# Side-chain replacements in a minibinder for an acyl-CoA thioester hydrolase

The target, an acyl-CoA thioester hydrolase from Halobacteriales: MTEFAFTETVDVRYQDHDTMGHVNNAVYVTYMEEARFSYLTEGLGVPPMELNMVVANLEVDFRRPVQFADEVEVAASVTEVGDSSFTMAYEIRDDDGVAVEGETTQVALEPDGSGTRRVPQDWRDAIDDLEA

The starting binder, 73 residues long: HFRIRVDKDGDLAALSVWDDDSGEYVFLATLRKFRDGAEPSYRLVLRPADPENAYDSRVVAAKLIDAGMAALN

Structure prediction before any mutation:
């Protein structure tokens, strides 16, 4: 079971629901992106201008719909750091527990667009501190 | 320009995109439906984006989820 070092509350917008009151499954991917951004900027302290990366893999388990929600909790953790990439796990939770589970792998990019880069050492150190 | 194909049992949707350069569909993602509970659950797996084409995987995921859900239900 993945430990989750970072958790935030995300507001669920009116437009996030379908006509049956379920949060649209596609919207959960947006919540995970928001949590990843917050993890890196707020959790690790990386300036937004230094977040050059691309998502190379995405896996999502939509276990059950979230219904008529004002907010959800999104938990995020880095589970693996490779040379140029890092993998994150996510849980999206409502009052009844975990509704959606996700995993992304990001590849770090050079700021000038010249290609991939090694995950910066300051990111690695900050991840180790946060996940300790 | 996406194509979705569903397996015989209606449990797996495969998303492909037309590639003008190669003249064929390129596989991007799958959405699988599981019927082992009171409500169905789903698993999305999206292939790694080509780093040279900085494509927004959220857009691809949203397209697959919307169209795949319709095709599986």
């Amino acid at each position: 079971m993945t430990e989750f070092a970072f958790t935030e509350t995300v507001d669920v917008r009116y437009q996030d629901h379908d006509t049956m009151g379920h949060v649209n499954n596609a919207v959960y991917v947006t919540y995970m992106e928001e949590a990843r951004f917050s993890y890196l900027t707020e959790g690790l302290g990386v300036p937004p201008m230094e977040l050059n990366m691309v998502v190379a893999n995405l896996e999502v388990d939509f276990r059950r719909p979230v219904q008529f929600a004002d907010e959800v909790e999104v938990a995020a953790s880095v589970t693996e750091v490779g040379d140029s990439s890092f993998t994150m796990a996510y849980e999206i939770r409502d009052d009844d527990g975990v509704a959606v589970e996700g995993e992304t792998t990001q590849v770090a990019l050079e700021p000038d667009g010249s290609g991939t880069r090694r995950v910066p050492q300051d990111w690695r150190d900050a991840i180790d501190d946060l996940e300790a | 320009h996406f194509r979705i194909r569903v397996d015989k049992d209606g449990d797996l949707a495969a998303l492909s995109v037309w590639d003008d350069d190669s003249g064929e569909y390129v596989f991007l993602a799958t959405l699988r439906k599981f019927r082992d509970g009171a409500e169905p659950s789903y698993r999305l797996v999206l292939r790694p984006a080509d780093p040279e084409n900085a494509y927004d995987s959220r857009v691809v995921a949203a397209k697959l989820i919307d169209a795949g859900m319709a095709a599986l239900n």

The binder's fourth strand pairs with a target strand, with backbone hydrogen bonds from binder Tyr42, Leu44 and Leu46 to target Phe62, Val60 and Leu58, respectively. Alongside, the binder's helix meets a helical stretch of the target from Asn25 to Glu33.

All structures and outcomes here are computed predictions, untested by experiment. Each mutant is compared with the parent sequence, meaning the best design up to that point.

## I65R

Q: Ile65, in the binder's helix, rests against target Asn25, Ala26 and Phe62. Is the I65R mutant predicted to be at least as good as the parent sequence?

A: No, it falls short. The mutant cannot be placed reliably on the target, so its contacts are unknown. A long, charged side chain probably suits this largely nonpolar patch poorly.

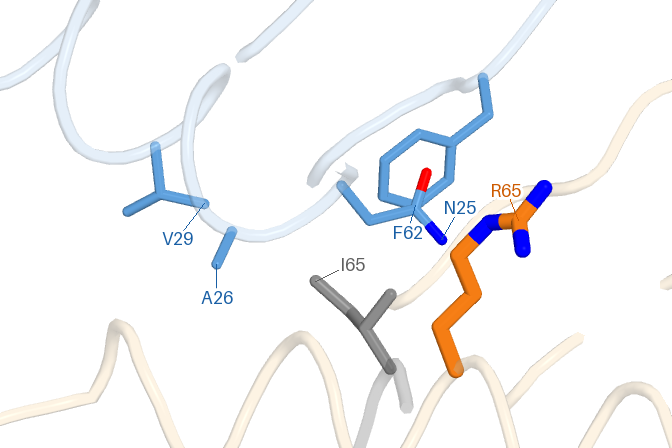
I65R with target Asn25, Ala26, Val29 and Phe62, showing the old side chain in gray, the new one in orange and target residues in blue. In every panel, a dashed line is a polar contact in that particular model; some don't hold up in repeat predictions, and the text doesn't count them.

## L44I

Q: Binder Leu44, in the pairing strand, touches target Leu58 and Val60. Would L44I make the modelled complex more or less stable?

A: Less stable. Ile44 keeps the backbone bond and packing with target Val60 but trades Leu58 for Phe62. Branching next to the backbone may make Leu58 harder to reach.

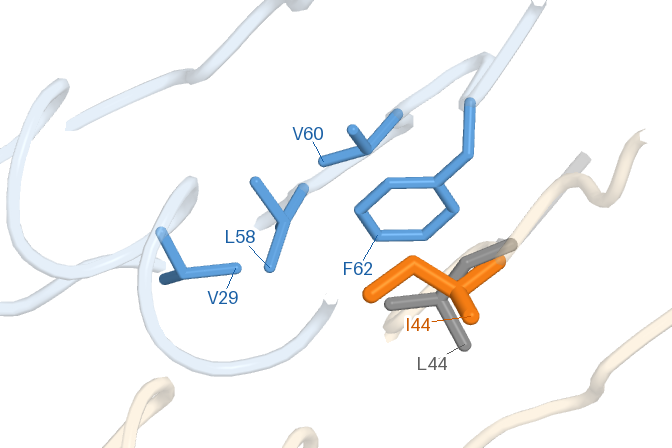
L44I with target Val29, Leu58, Val60 and Phe62.

## L44F

Q: L44F puts an aromatic ring in place of the same leucine, beside target Leu58 and Val60. Is this mutant predicted to bind more tightly or more loosely?

A: More tightly, and it becomes the parent sequence. Phe44 keeps the backbone bond to target Val60 and, unlike isoleucine, stays against Leu58. The ring may fill this space better, though it adds no new contact.

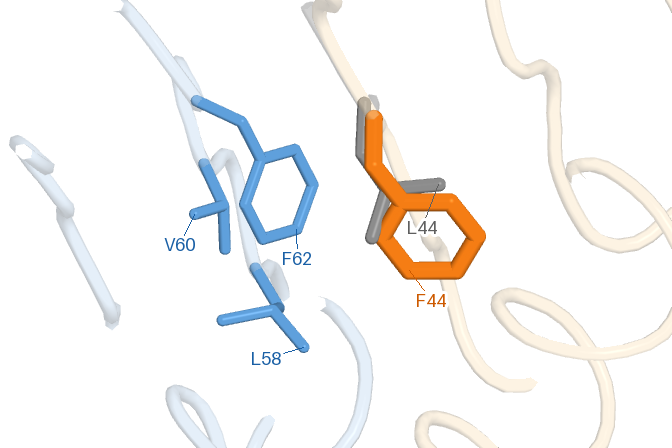
L44F with target Leu58, Val60 and Phe62.

## L46Y

Q: Farther along the binder strand, Leu46 both bonds to the backbone of target Leu58 and leans on that residue. Does L46Y hurt predicted binding?

A: No, it helps greatly and is carried forward. Tyr46 retains only the backbone bond. Elsewhere, binder Phe44, Pro51 and Glu52 gain contact with target Val60, Ala56 and Leu109, respectively, while binder Arg58 leaves target Val29. The tyrosine's own contacts do not explain the gain; its bulk may seat the binder differently.

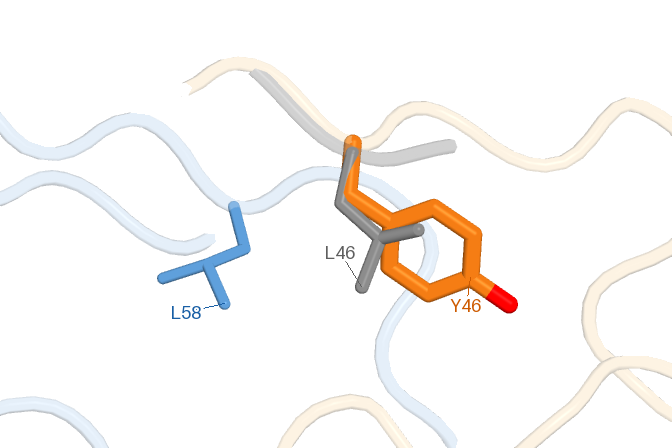
L46Y with target Leu58.

## D66H

Q: Asp66, in the binder's helix, lies against target Asn25 and hydrogen-bonds to the backbone of Asn25 and Ala26. What is the expected impact of D66H on binding?

A: Strongly negative, most likely. His66 makes no lasting contact, and binder Met69 loses its packing with target Asn25 and Phe62. Aspartate is well suited to backbone amides at the start of a helix, where a bulkier ring may not fit.

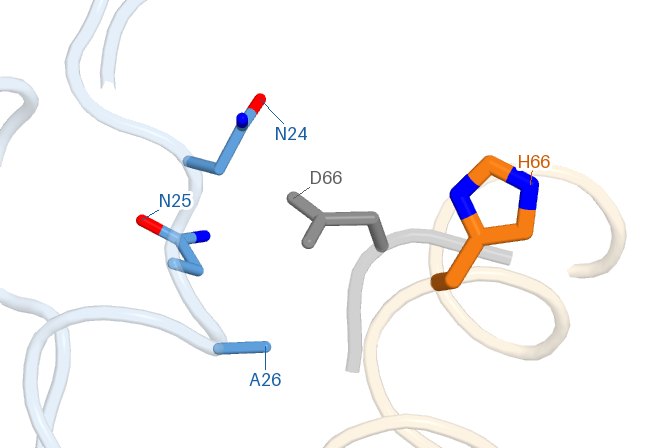
D66H with target Asn24, Asn25 and Ala26.

## A61L

Q: Ala61, in the binder's helix, touches target Val29. Is the A61L mutant expected to gain or lose affinity?

A: It is expected to lose affinity. Leu61 still meets Val29, and binder Tyr46 and Glu52 pick up target Leu58 and Thr116. However, binder Phe44 no longer packs against target Val60, and binder Arg47 loses its hydrogen bond and packing with target Asn57. The added bulk may nudge the neighboring strand.

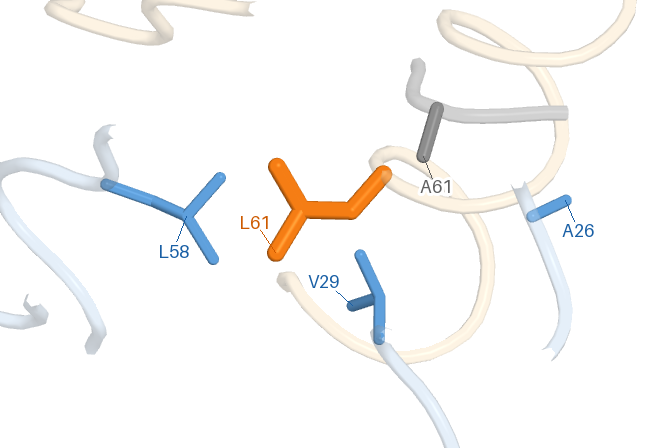
A61L with target Ala26, Val29 and Leu58.

## Y46V

Q: Binder Tyr46 holds target Leu58 through a backbone bond. With the parent sequence as the bar, is Y46V predicted to clear it?

A: No, it falls far short. Val46 keeps that bond and even packs against Leu58, but binder Arg43 loses its salt bridge to target Glu59, Phe44 its packing with target Val60, and Arg47 its hydrogen bond to target Asn57. A small side chain seems unable to support the arrangement that tyrosine allows.

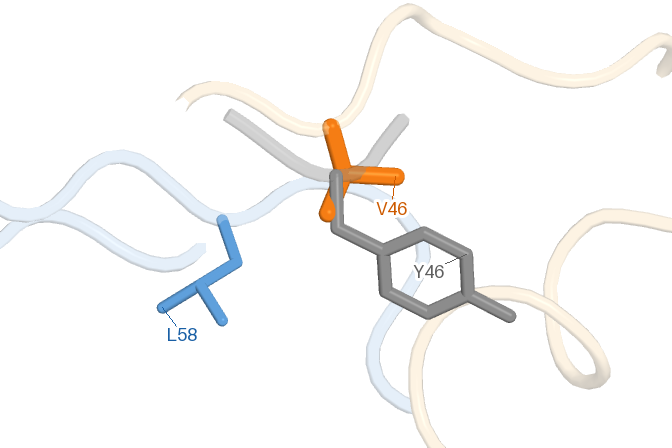
Y46V with target Leu58.

## Y55P/A61L/A62P/D66N

Q: Binder Tyr55, in a loop, has no lasting target contact. In the helix, Ala61 touches target Val29, Ala62 grazes target Ala26, and Asp66 bonds to the backbone of target Asn25 and Ala26. Would Y55P/A61L/A62P/D66N make the modelled complex more or less stable?

A: More stable, and all four replacements enter the parent sequence. Pro55 stays off the target, Leu61 brushes target Val29 and Leu58, Pro62 sits against Val29, and Asn66 only skims Ala26. Binder Tyr46 now packs against target Val55 and Leu58, and Ile65 reaches target Val29, while binder Phe44, Arg47 and Pro48 give up some packing.

Closer nonpolar packing may outweigh the lost hydrogen bonds, but no single replacement can take the credit. A61L is unfavorable alone, so its companions either change its effect or make up for it.

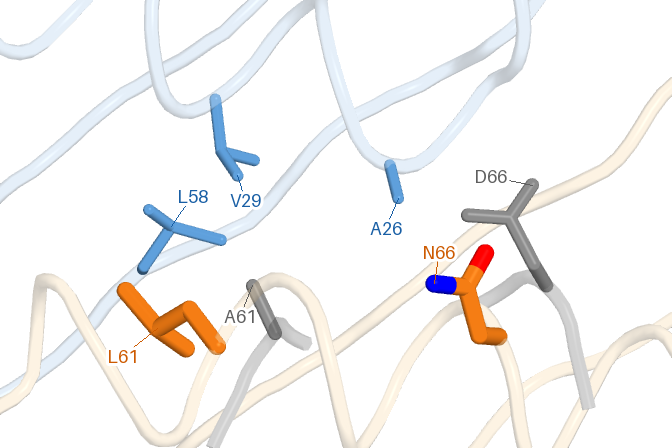
D66N and A61L with target Ala26, Val29 and Leu58, the old binder overlaid on the new pose.

## S41A/Y46G/P48L/N66L

Q: On the binder strand, Ser41 touches target Arg63, and Tyr46 covers target Val55 and Leu58. Pro48, in the following loop, grazes target Val55 and Ala56, and helical Asn66 grazes target Ala26. Is S41A/Y46G/P48L/N66L predicted to be a tighter or a looser binder?

A: Much looser. Ala41 keeps target Arg63, Leu48 gains packing and a backbone bond with target Ala56, and Leu66 rests on target Ala26, but Gly46 retains only its backbone bond. Despite some new contacts elsewhere, binder Arg47 loses its salt bridge to target Glu59, and binder Pro51 and Glu52 leave target Ala56 and Leu109. Removing the tyrosine ring is a plausible cause, though this mutant does not isolate it.

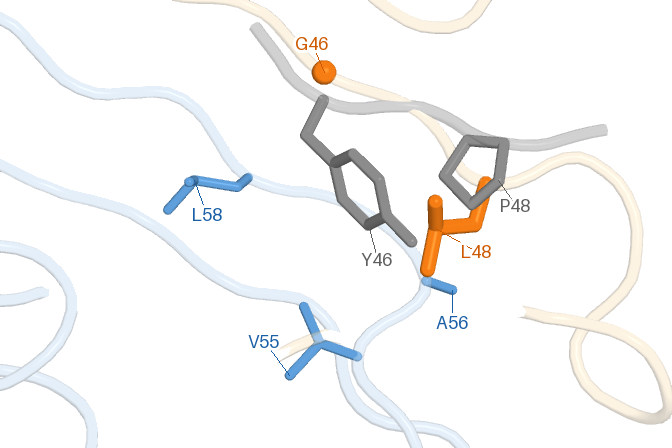
Y46G and P48L with target Val55, Ala56 and Leu58.

## Y46I

Q: Y46I replaces only the binder tyrosine that lies over target Val55 and Leu58. Does it hurt predicted binding?

A: Yes, predicted binding suffers badly. Ile46 keeps the backbone bond and touches target Asn57 and Leu58, but misses Val55. The following loop shifts: binder Ala49 bonds to the backbone of target Ala56, Pro51 moves to target Val107, Arg47 loses its salt bridge, and Glu52 leaves target Leu109. Being nonpolar appears insufficient here; tyrosine's reach or flat shape probably matters.

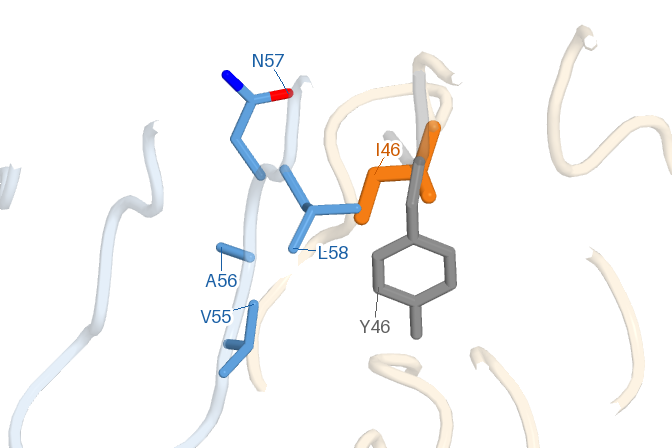
Y46I with target Val55, Ala56, Asn57 and Leu58.

## I65V

Q: Binder Ile65 now nestles among target Asn25, Ala26, Val29 and Phe62. How is I65V expected to affect binding?

A: Negligibly, most likely, and the parent sequence stays. Val65 loses Val29 but keeps the rest, suggesting that a slightly smaller nonpolar side chain covers enough of the patch.

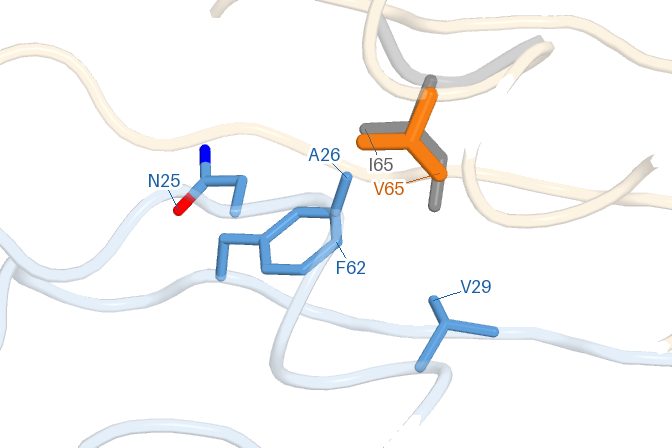
I65V with target Asn25, Ala26, Val29 and Phe62.

## R47K

Q: Binder Arg47, just past the strand, hydrogen-bonds to target Asn57 and forms a salt bridge with Glu59. Is R47K likely to gain or lose affinity?

A: Likely neither; predicted affinity holds, and Arg47 is retained. Lys47 makes only glancing contact with target Ala56 and Asn57, so the arginine's polar bonds may add little overall.

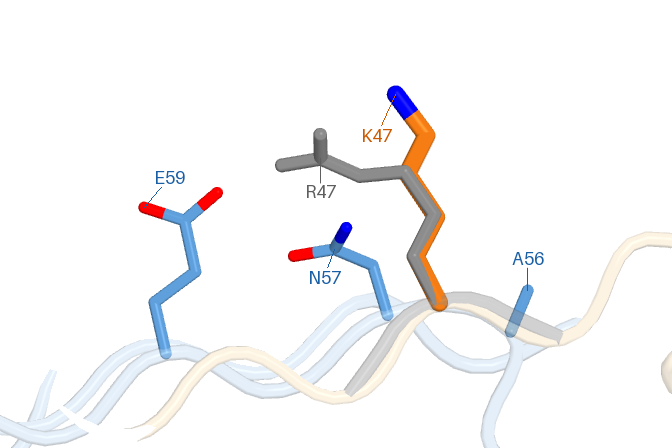
R47K with target Ala56, Asn57 and Glu59.

## R58E

Q: Arg58, in the binder's helix, lies against target Glu33 in a salt bridge. Is R58E predicted to be at least as good as the parent sequence?

A: Yes, it roughly matches it, without replacing it. Glu58 still touches Glu33, now with like charges close together. Water may screen the pair, but the contacts do not explain the tolerance.

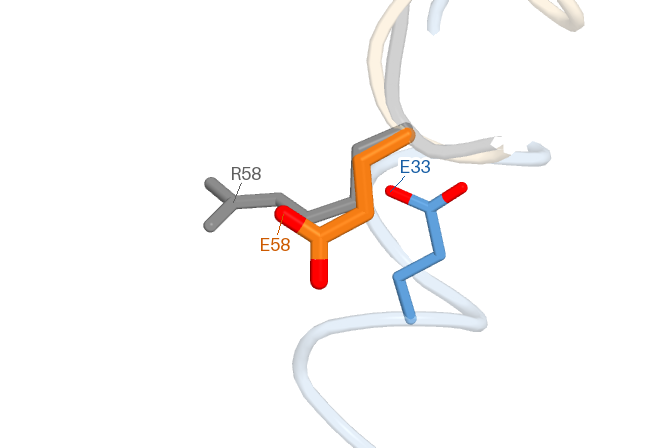
R58E with target Glu33.

## R47S

Q: R47S puts a small, uncharged residue in place of the binder arginine that engages target Asn57 and Glu59. Would the modelled complex be more or less stable?

A: About equally stable, so the parent sequence is unchanged. Ser47 hydrogen-bonds to Asn57 and has no salt bridge. As with lysine, that bridge appears dispensable.

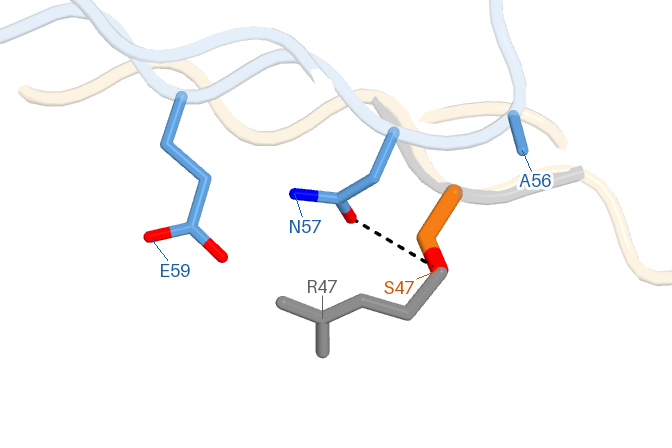
R47S with target Ala56, Asn57 and Glu59.

## M69H

Q: Met69, late in the binder's helix, just brushes target Asn25. Is the M69H mutant predicted to bind more tightly or more loosely?

A: Neither; computed affinity is about the same, and Met69 stays. His69 packs against Asn25 and hydrogen-bonds to it, perhaps only replacing bonds that both would otherwise make with water.

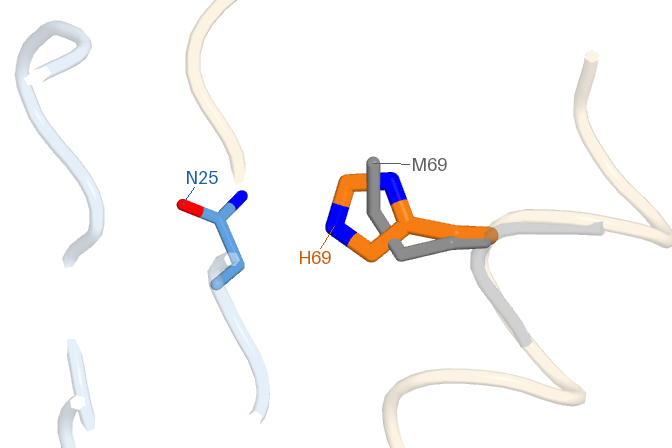
M69H with target Asn25.

## R58K

Q: R58K swaps the binder arginine paired with target Glu33 for lysine. Does it hurt predicted binding?

A: No, it is essentially neutral and is not carried forward. Lys58 hardly reaches Glu33. Together with R58E, this suggests that charge matters little at this position.

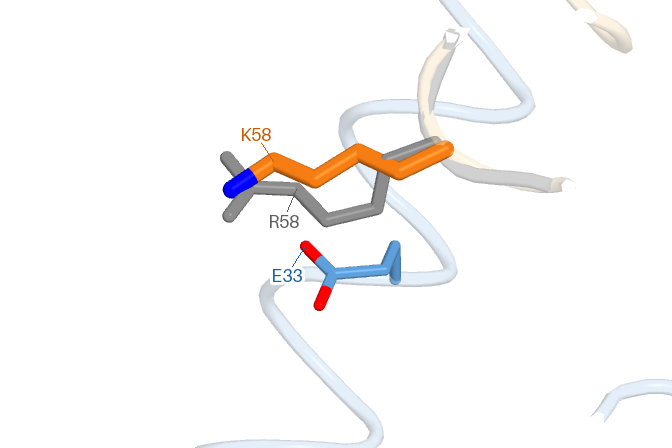
R58K with target Glu33.

## The final design

The best design overall carries L44F/L46Y/Y55P/A61L/A62P/D66N. It is predicted to bind far better than the starting binder, and its interface is modelled with confidence.

Its sequence: HFRIRVDKDGDLAALSVWDDDSGEYVFLATLRKFRDGAEPSYRFVYRPADPENAPDSRVVLPKLINAGMAALN

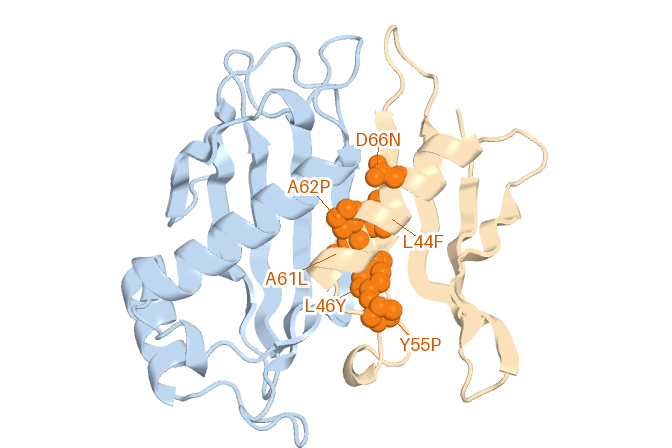
The whole final complex, with the target in pale blue, the binder in pale orange and side chains that differ from the start as orange spheres.

## What this target wants from a binder

The predictions favor a strand whose positions 42, 44 and 46 pair with the backbone of target Phe62, Val60 and Leu58. Binder position 44 does best with phenylalanine, ahead of leucine and then isoleucine. Position 46 strongly favors tyrosine, which ends up over target Val55 and Leu58; leucine, valine and isoleucine all do far worse.

On the binder's helix, the predictions favor isoleucine or valine at 65, against target Asn25, Ala26 and Phe62. They argue against arginine there, histidine at 66, and leucine introduced alone at 61, although Leu61 is accommodated alongside Pro55, Pro62 and Asn66. Binder positions 47, 58 and 69 tolerate every replacement tried, so predicted binding seems to rest more on strand pairing and well-fitted aromatic and nonpolar side chains than on the polar contacts at those positions.